A lysine on one of the target's helices sits amid a cluster of binder side chains, with an aspartate, an asparagine and aromatic rings gathered around it. The target is a transcriptional regulator from Verrucomicrobiota, possibly a single domain of it, and the binder is a nanobody. Every structure and every effect on binding described here is a computed prediction, not a measurement.

Target sequence: MALTRDYKETVVARIQRDPKFARLFYAGAIEMLLEGDTAGGLSRLRDLVHAEITFKELARQTGLGEKTLHRMLHRKGNPTARNLGLIVKRIGEDLGITPRVEVGAAR

Starting nanobody: QVQLQESGGGLVQAGGSLRLSCAASGSLSRFNMLDWDRQAPGKQRELVATITSGGMTAYADSVKGRFTISRDNAKNTVYLQMNSLKPEDTAVYYCNAYRVYADGGSEDYWGQGTQVTVSS

Predicted complex (target, then binder):
């Protein structure tokens, strides 16, 4: 399957149409954060919020301002650990999954 | 192109365990994500567990803490260890392999399924 010459699909559109891609993208965000790629991880979380929740709804659920949430998830954002954890959890709930982390030897 | 074959299903008493296997006809390492899904009679197919190429796993809330997905790339096999089985786990379990391309395309392969029946 290939892109048509008529349009380029955005990441947000891919997340919305393909639940498997959405889950992979979410896992990638967490993996990036755990590896220290904060900019990449936050950017992915921003796209997931756009696609699956909306910033308006996330603001309503968290009590945080919509513009504040945009700043938190900008590639140079610096959310608190509390807010980052809440956002990651809320996205997982929307996707119907819970990530599991095991600590072990490098593979 | 890639064929997936599930095995290990069967009849088991509530509280018991089963290990499902999914053998692939080619390398599993080329896929971005491997899943186990299930479908009970009259219900929609639902995700059970997923494992990414990076090794991250995730689970549906209904099976969290009871099921474990793993893979063995040398054997091109994905496993689902199912512990503390309940009658509501009764379903056909399907293996799925997913590969995504930068151009927006994807490949999505499914096995034929294996029946798991949990009696009370």
């Amino acid at each position: 399957m290939a892109l048509t010459r008529d349009y380029k699909e955005t990441v947000v559109a891919r997340i919305q149409r393909d639940p498997k891609f959405a889950r992979l993208f979410y896992a990638g965000a967490i993996e990036m954060l755990l590896e220290g790629d904060t900019a990449g991880g936050l950017s992915r979380l921003r796209d997931l919020v756009h696609a699956e929740i909306t910033f308006k709804e996330l603001a309503r659920q968290t009590g945080l301002g919509e513009k504040t949430l945009h700043r938190m998830l900008h590639r140079k954002g610096n959310p608190t650990a509390r807010n980052l954890g809440l956002i990651v959890k809320r996205i997982g709930e929307d996707l119907g999954i819970t990530p599991r982390v095991e600590v072990g030897a490098a593979r | 192109q890639v064929q997936l074959q599930e095995s290990g299903g069967g009849l088991v008493q509530a509280g018991g365990s089963l290990r499902l296997s999914c053998a692939a006809s080619g390398s599993l390492s080329r896929f971005n994500m491997l899943d186990w899904d299930r479908q009970a009679p009259g219900k929609q197919r639902e995700l059970v567990a997923t494992i990414t190429s990076g090794g991250m796993t995730a689970y549906a809330d209904s099976v969290k803490g009871r099921f474990t997905i793993s893979r063995d790339n040398a054997k091109n096999t994905v496993y689902l260890q199912m512990n503390s089985l309940k009658p509501e786990d009764t379903a056909v379990y399907y293996c799925n392999a997913y590969r995504v391309y930068a151009d927006g395309g994807s490949e999505d392969y499914w096995g034929q399924g294996t029946q798991v029946t949990v009696s009370s």

Numbering runs sequentially along each chain, with no antibody scheme. The lysine is the target's K20, and the nanobody's CDR1 and CDR3 loops cover the helical surface around it. CDR2 lies across the target's A27, I30 and E31 and pairs, backbone to backbone, with a target strand at T98 and R100. Substitutions always refer to the nanobody, and each variant is built on and compared with the current lead, the best design so far.

## Variant 1: D35K/T52N

In CDR1, D35 forms salt bridges with the target's K20 and R23. In CDR2, T52 touches target L24 and hydrogen-bonds to E31. The model says D35K/T52N greatly weakens the interface. No reliable pose emerges, plausibly because the new lysine faces positive charges, though the asparagine may contribute.

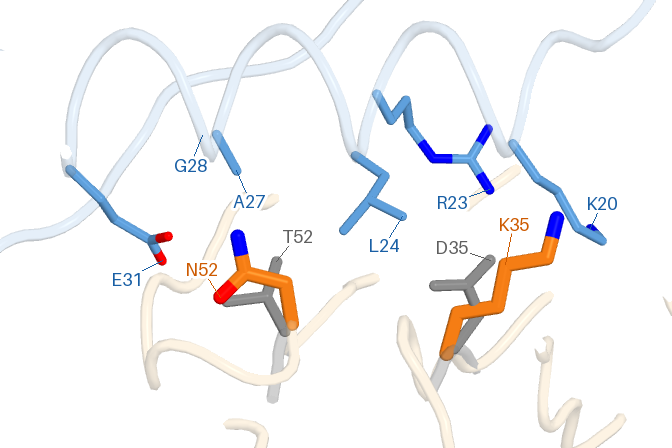
D35K/T52N laid onto the earlier pose near target K20, R23, L24 and E31, with old side chains gray, new ones orange and target residues blue. Only one of the repeated predictions is pictured each time, with dashes for its possible hydrogen bonds; the description keeps to bonds found in a majority of the models.

## Variant 2: D35H/D108E

D35 changes again, along with D108 in CDR3, which rests against target K20. For this pair, the predicted binding verdict is strongly unfavorable. The model cannot place the nanobody with confidence. D108E keeps its charge, so suspicion falls on histidine, a poor stand-in for a carboxylate beside lysine and arginine.

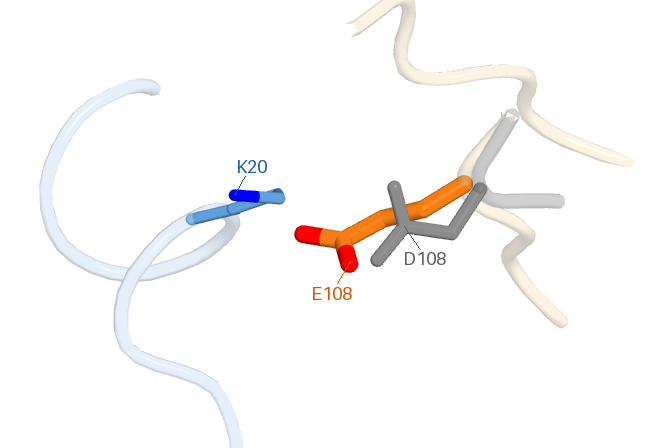
D108E laid onto the earlier pose beside target K20.

## Variant 3: G105V/S106V

In CDR3, the backbone of G105 hydrogen-bonds to target R14, while S106 grazes D18. It seems that G105V/S106V, placed in the current lead, is very unfavorable to predicted binding. No convincing complex forms. Branched valines may prevent a loop shape that glycine and serine allow.

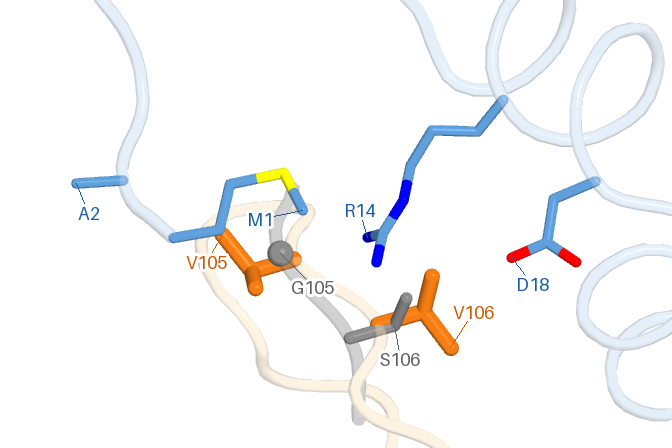
G105V/S106V laid onto the earlier pose near target R14 and D18.

## Variant 4: G55L/V100A/A102W

G55 in CDR2 brushes target E31. In CDR3, V100 sits against target F21 and A102 just reaches R14. The model says these substitutions strengthen the interface, and the variant becomes the lead.

A100 keeps the F21 contact, L55 skims target E102, and W102 finds no consistent partner. These contacts do not explain the gain.

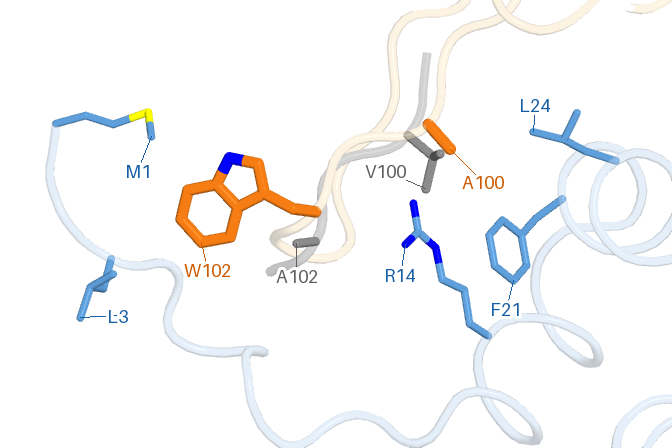
V100A/A102W near target R14, F21 and L24.

## Variant 5: Y59D/Y98F/G104I

Y59 in CDR2 pairs with the backbone of target T98 and leans on R100. In CDR3, Y98 hydrogen-bonds to target D18 and lies against K20 and F21, while the G104 backbone bonds to R17. Looking at Y59D/Y98F/G104I, the computed verdict is unfavorable.

D59 keeps the pairing and gains a salt bridge to target R100. However, F98 lacks the hydroxyl for D18, I104 loses the R17 bond, and the nanobody's D108 replaces D35 as the salt-bridge partner of K20. The losses around the helices probably outweigh the gains.

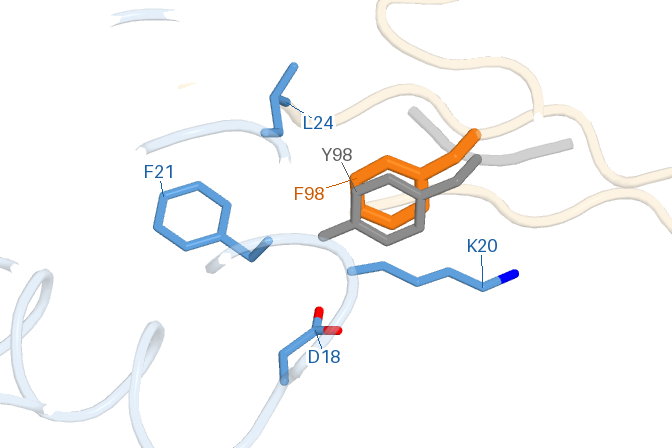
Y98F among target D18, K20, F21 and L24.

## Variant 6: M56V/T57S

In CDR2, M56 contacts the target's A27, I30 and P99, and T57 pairs with the backbone of R100. M56V/T57S appears to favor binding in the model, and both are carried forward.

V56 touches target A27, I30 and E31, S57 preserves the pairing, and the nanobody's L55 gains a backbone bond with target E102. Smaller side chains may let CDR2 settle farther along the strand.

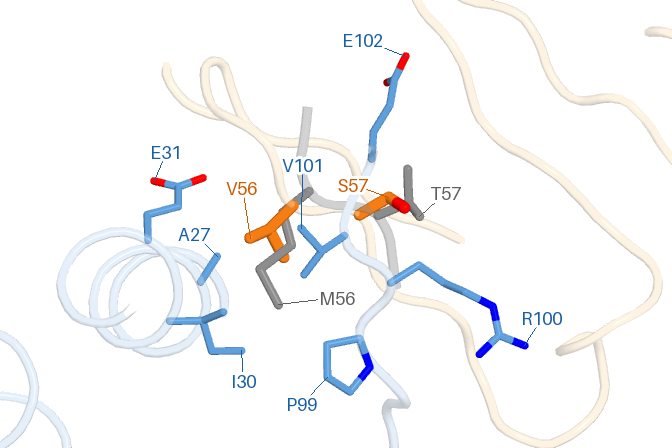
M56V/T57S near target A27, I30, E31 and R100.

## Variant 7: L55G/A100I

The L55 backbone now bonds to target E31 and E102, and A100 touches target F21. The model says L55G/A100I weakens the interface.

Glycine loses those bonds, perhaps through added flexibility. I100 reaches target F21 and L24, but the nanobody's Y98 comes away from F21, which suggests crowding. Either substitution could be responsible.

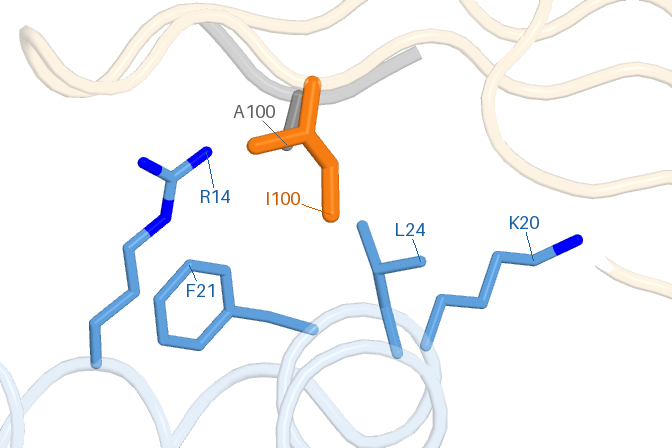
A100I near target F21 and L24.

## Variant 8: V56I/N96T/Y101K

V56 sits against target A27, I30 and E31. In CDR3, N96 hydrogen-bonds to target K20 and the Y101 backbone to R14. For V56I/N96T/Y101K, the predicted verdict is neutral, and the lead stays unchanged.

I56 adds a contact with target V101, and the nanobody's D108 gains a salt bridge to K20. T96 and K101 retain the old hydrogen bonds, which may explain the tolerance: threonine is also polar, and a backbone bond needs no particular side chain.

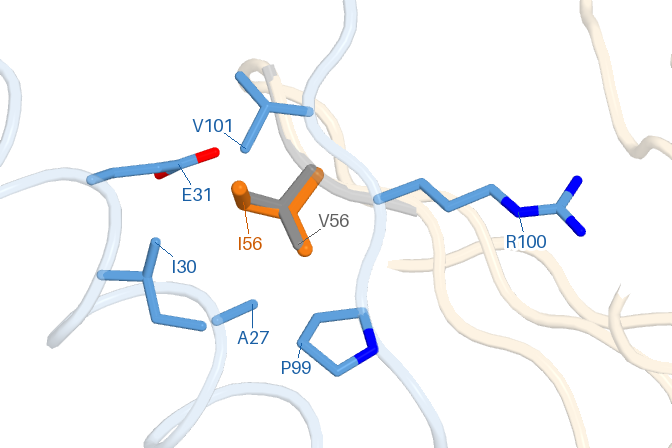
V56I near target A27, I30, E31 and V101.

## Variant 9: L55F/A58L

L55 engages target E31 and E102 through its backbone, and A58, also in CDR2, touches only I97. Placed in the current lead, L55F/A58L is predicted to improve binding, and both substitutions are kept.

F55 retains the backbone bonds and lays its ring against target E31, L34, E35 and V101. L58 reaches target R23, Y26, A27, I97 and P99, while the framework's D61 gains a backbone bond with G96. Both larger side chains seem to fill greasy space between helix and strand.

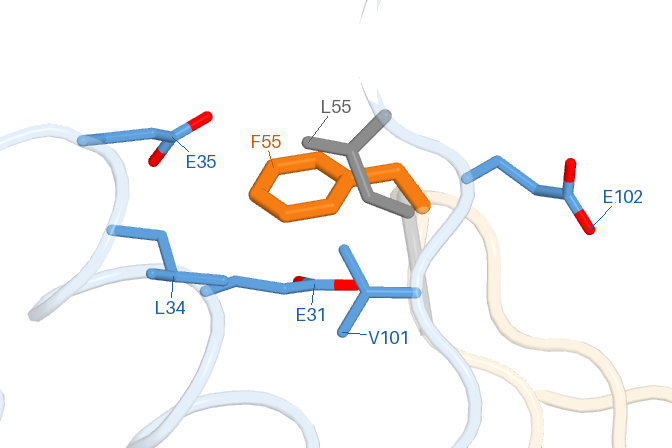
L55F among target E31, L34, E35, V101 and E102.

## Variant 10: T52I/V56I

T52 hydrogen-bonds to target E31, and V56 contacts A27, I30 and E31. The model says T52I/V56I weakens the interface.

I52 touches target L24 and A27 but cannot bond to E31. I56 trades I30 for V101 and loses a backbone bond to E31, and the nanobody's D35 lets go of R23. Since V56I was tolerated in variant 8, the missing threonine hydroxyl is the likelier cause.

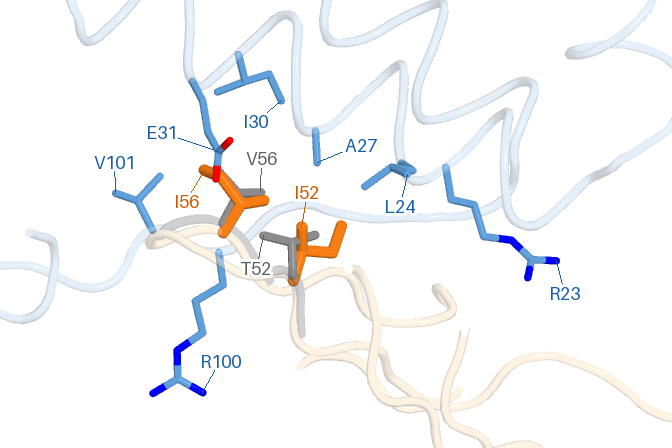
T52I/V56I near target L24, A27, I30 and E31.

## Variant 11: D35E/V56T/L58D

D35 bridges target K20 and R23, V56 lies by A27 and I30, and L58 fills the hollow around Y26, I97 and P99. Here the computed binding verdict is strongly unfavorable, with no dependable pose. Burying aspartate in a hydrophobic hollow is probably costly, though the polar threonine or longer glutamate could also hurt.

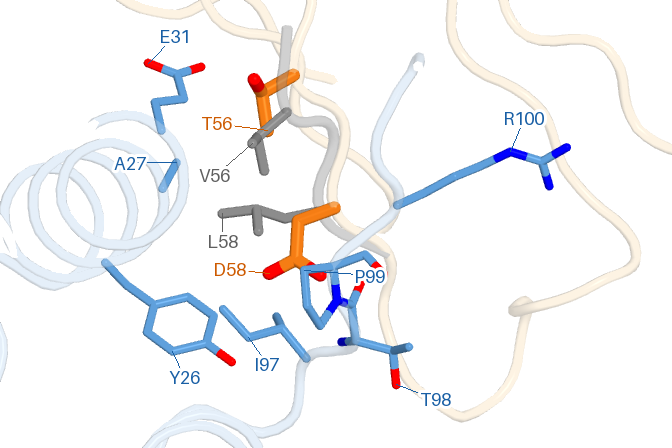
V56T/L58D laid onto the earlier pose near target Y26, A27, I97 and P99.

## Variant 12: G54N/S106R

G54 in CDR2 lightly touches target E31 and R107, and S106 grazes D18. It seems that G54N/S106R is unfavorable to predicted binding.

N54 hydrogen-bonds to target E31 and R106 forms a salt bridge with D18. Yet the nanobody's F55 loses its hold on E31 and L34, so the new polar contacts may come at the expense of a well-seated ring.

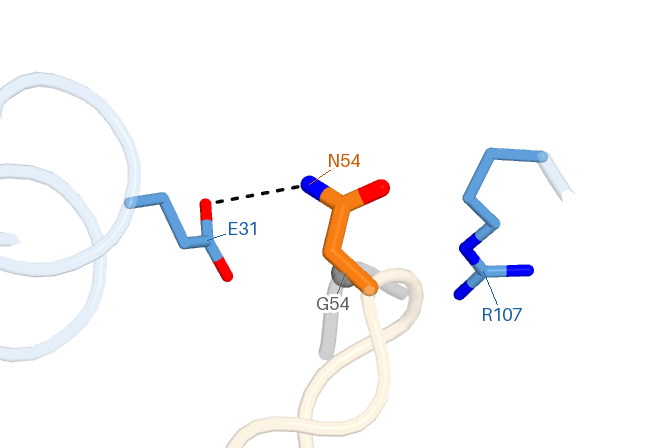
G54N near target E31 and R107.

## Variant 13: F55L/L58V/Y98N

F55 covers target L34 and V101, L58 spans Y26 to P99, and Y98 meets D18, K20 and F21. The model says F55L/L58V/Y98N severely weakens the interface, leaving the pose uncertain. Earlier leads docked with L55 and a small residue at 58, so losing the tyrosine may matter most.

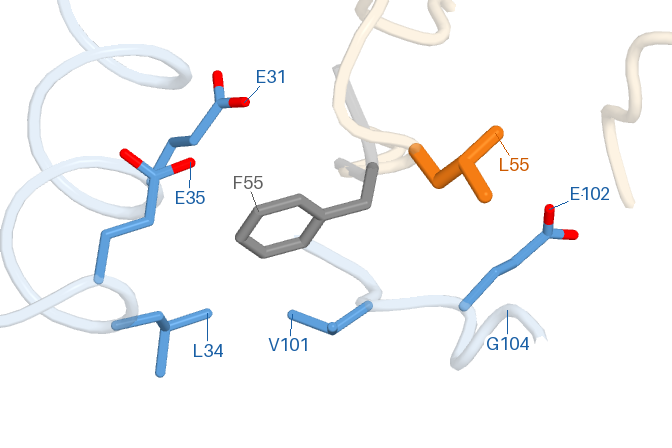
F55L near target E31, L34, E35 and V101.

## Variant 14: T52L/F55Y

T52 bonds to target E31, while the F55 ring contacts E31, L34, E35 and V101. Looking at T52L/F55Y, the predicted verdict is unfavorable.

Y55 gains a hydrogen bond to target E35, but L52 swaps the E31 bond for contacts with L24 and A27. The nanobody's V56 slips from I30, and D35 from R23. The resemblance to variant 10 points toward position 52.

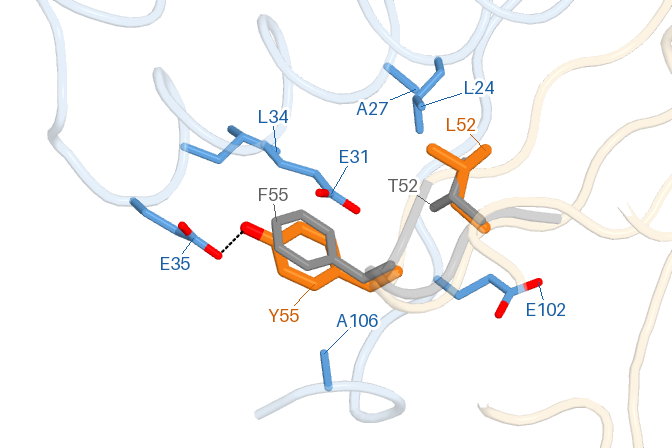
T52L/F55Y near target L24, A27, E31, L34 and E35.

## Variant 15: N32R/L58D/D108N

N32 in CDR1 touches target L24, L58 occupies the hollow by Y26 and I97, and D108 brushes K20. In the current lead, these substitutions appear very unfavorable to modelled binding. As in variant 11, which shares L58D, no trustworthy pose results. Buried charge is again a suspect, as is a more positive surface facing target K20 and R23.

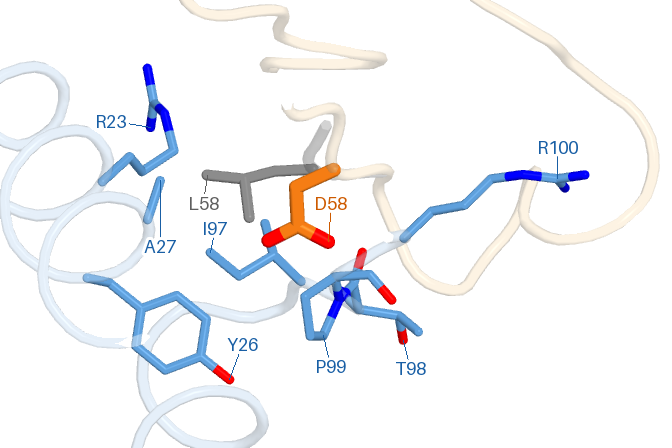
L58D laid onto the earlier pose near target R23, Y26, I97 and P99.

## Variant 16: G54S/F55I/Y98F

G54 skims target E31, F55 lies between L34 and V101, and Y98 bonds to D18. The model says G54S/F55I/Y98F weakens the interface.

S54 touches target E31, but I55 keeps only V101 and the E102 backbone bond, and the nanobody's T52 and V56 lose their bonds to E31. F98 retains only target K20, and D35 releases R23. Both ends of the site seem to loosen.

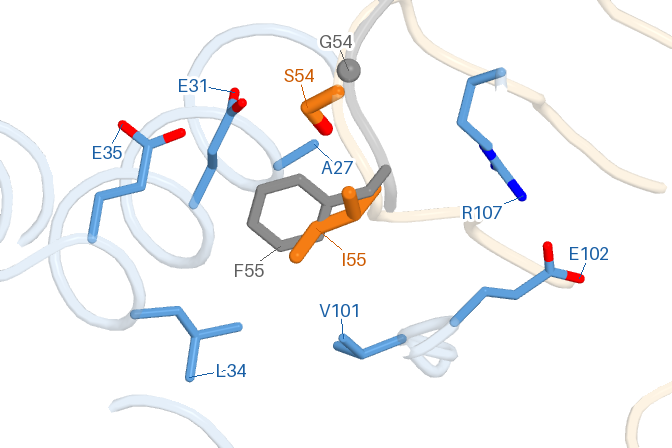
G54S/F55I near target E31, L34, V101 and E102.

## Variant 17: Y59L/Y98W

Y59 contacts target T98 and R100, while Y98 contacts D18, K20 and F21. For Y59L/Y98W, the computed verdict is unfavorable.

L59 preserves the old contacts. W98 leaves target D18 and F21 for L24, and the nanobody's D35 loses its salt bridges, although D108 gains one to K20. The bulkier ring probably disturbs this charged cluster.

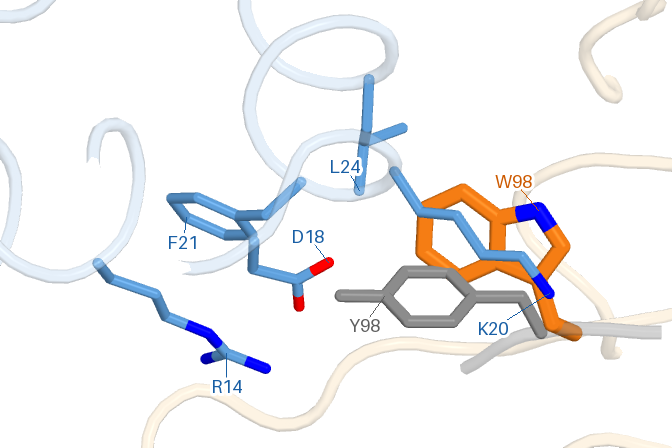
Y98W near target D18, K20, F21 and L24.

## The resulting design

Variant 9 is the best design overall. It carries G55F/M56V/T57S/A58L/V100A/A102W, has a confidently modelled interface, and is predicted to bind far better than the start.

Final nanobody: QVQLQESGGGLVQAGGSLRLSCAASGSLSRFNMLDWDRQAPGKQRELVATITSGFVSLYADSVKGRFTISRDNAKNTVYLQMNSLKPEDTAVYYCNAYRAYWDGGSEDYWGQGTQVTVSS

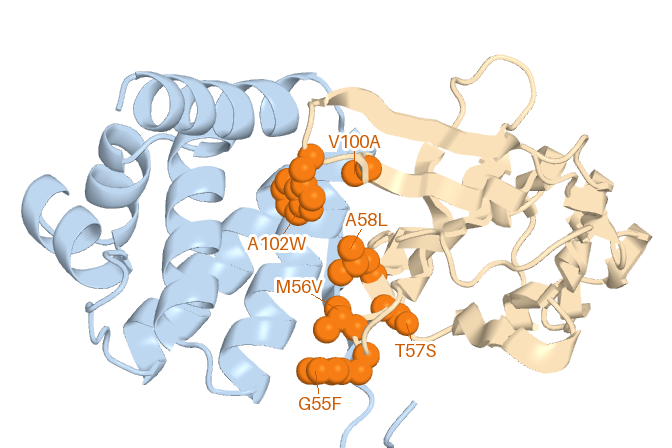
The final complex, with the target pale blue, the nanobody pale orange and side chains that differ from the start as orange spheres.

## What this target wants

Substitutions always came in groups, so preferences at single positions are inferences. Around the target's K20, the predictions favor aspartate at nanobody position 35 to meet K20 and R23, and tyrosine at 98 to bond with D18 while covering F21. Every variant that replaced either scored worse. A small residue at 100 and glycines at 104 and 105 appear to suit CDR3, while 96 and 101 allow some change.

Between the target's helix and strand, the predictions favor hydrophobic filling from CDR2: phenylalanine at 55 against target L34 and V101, a compact valine at 56, and leucine at 58 by Y26, I97 and P99. They also favor threonine at 52 for target E31, glycine at 54, and intact backbone pairing through 55, 57, 59 and 61.

The predictions argue against positive charge facing the target's K20 and R23, an acid at nanobody position 58, a purely hydrophobic residue at 52, and new polar contacts that displace well-fitted neighbors.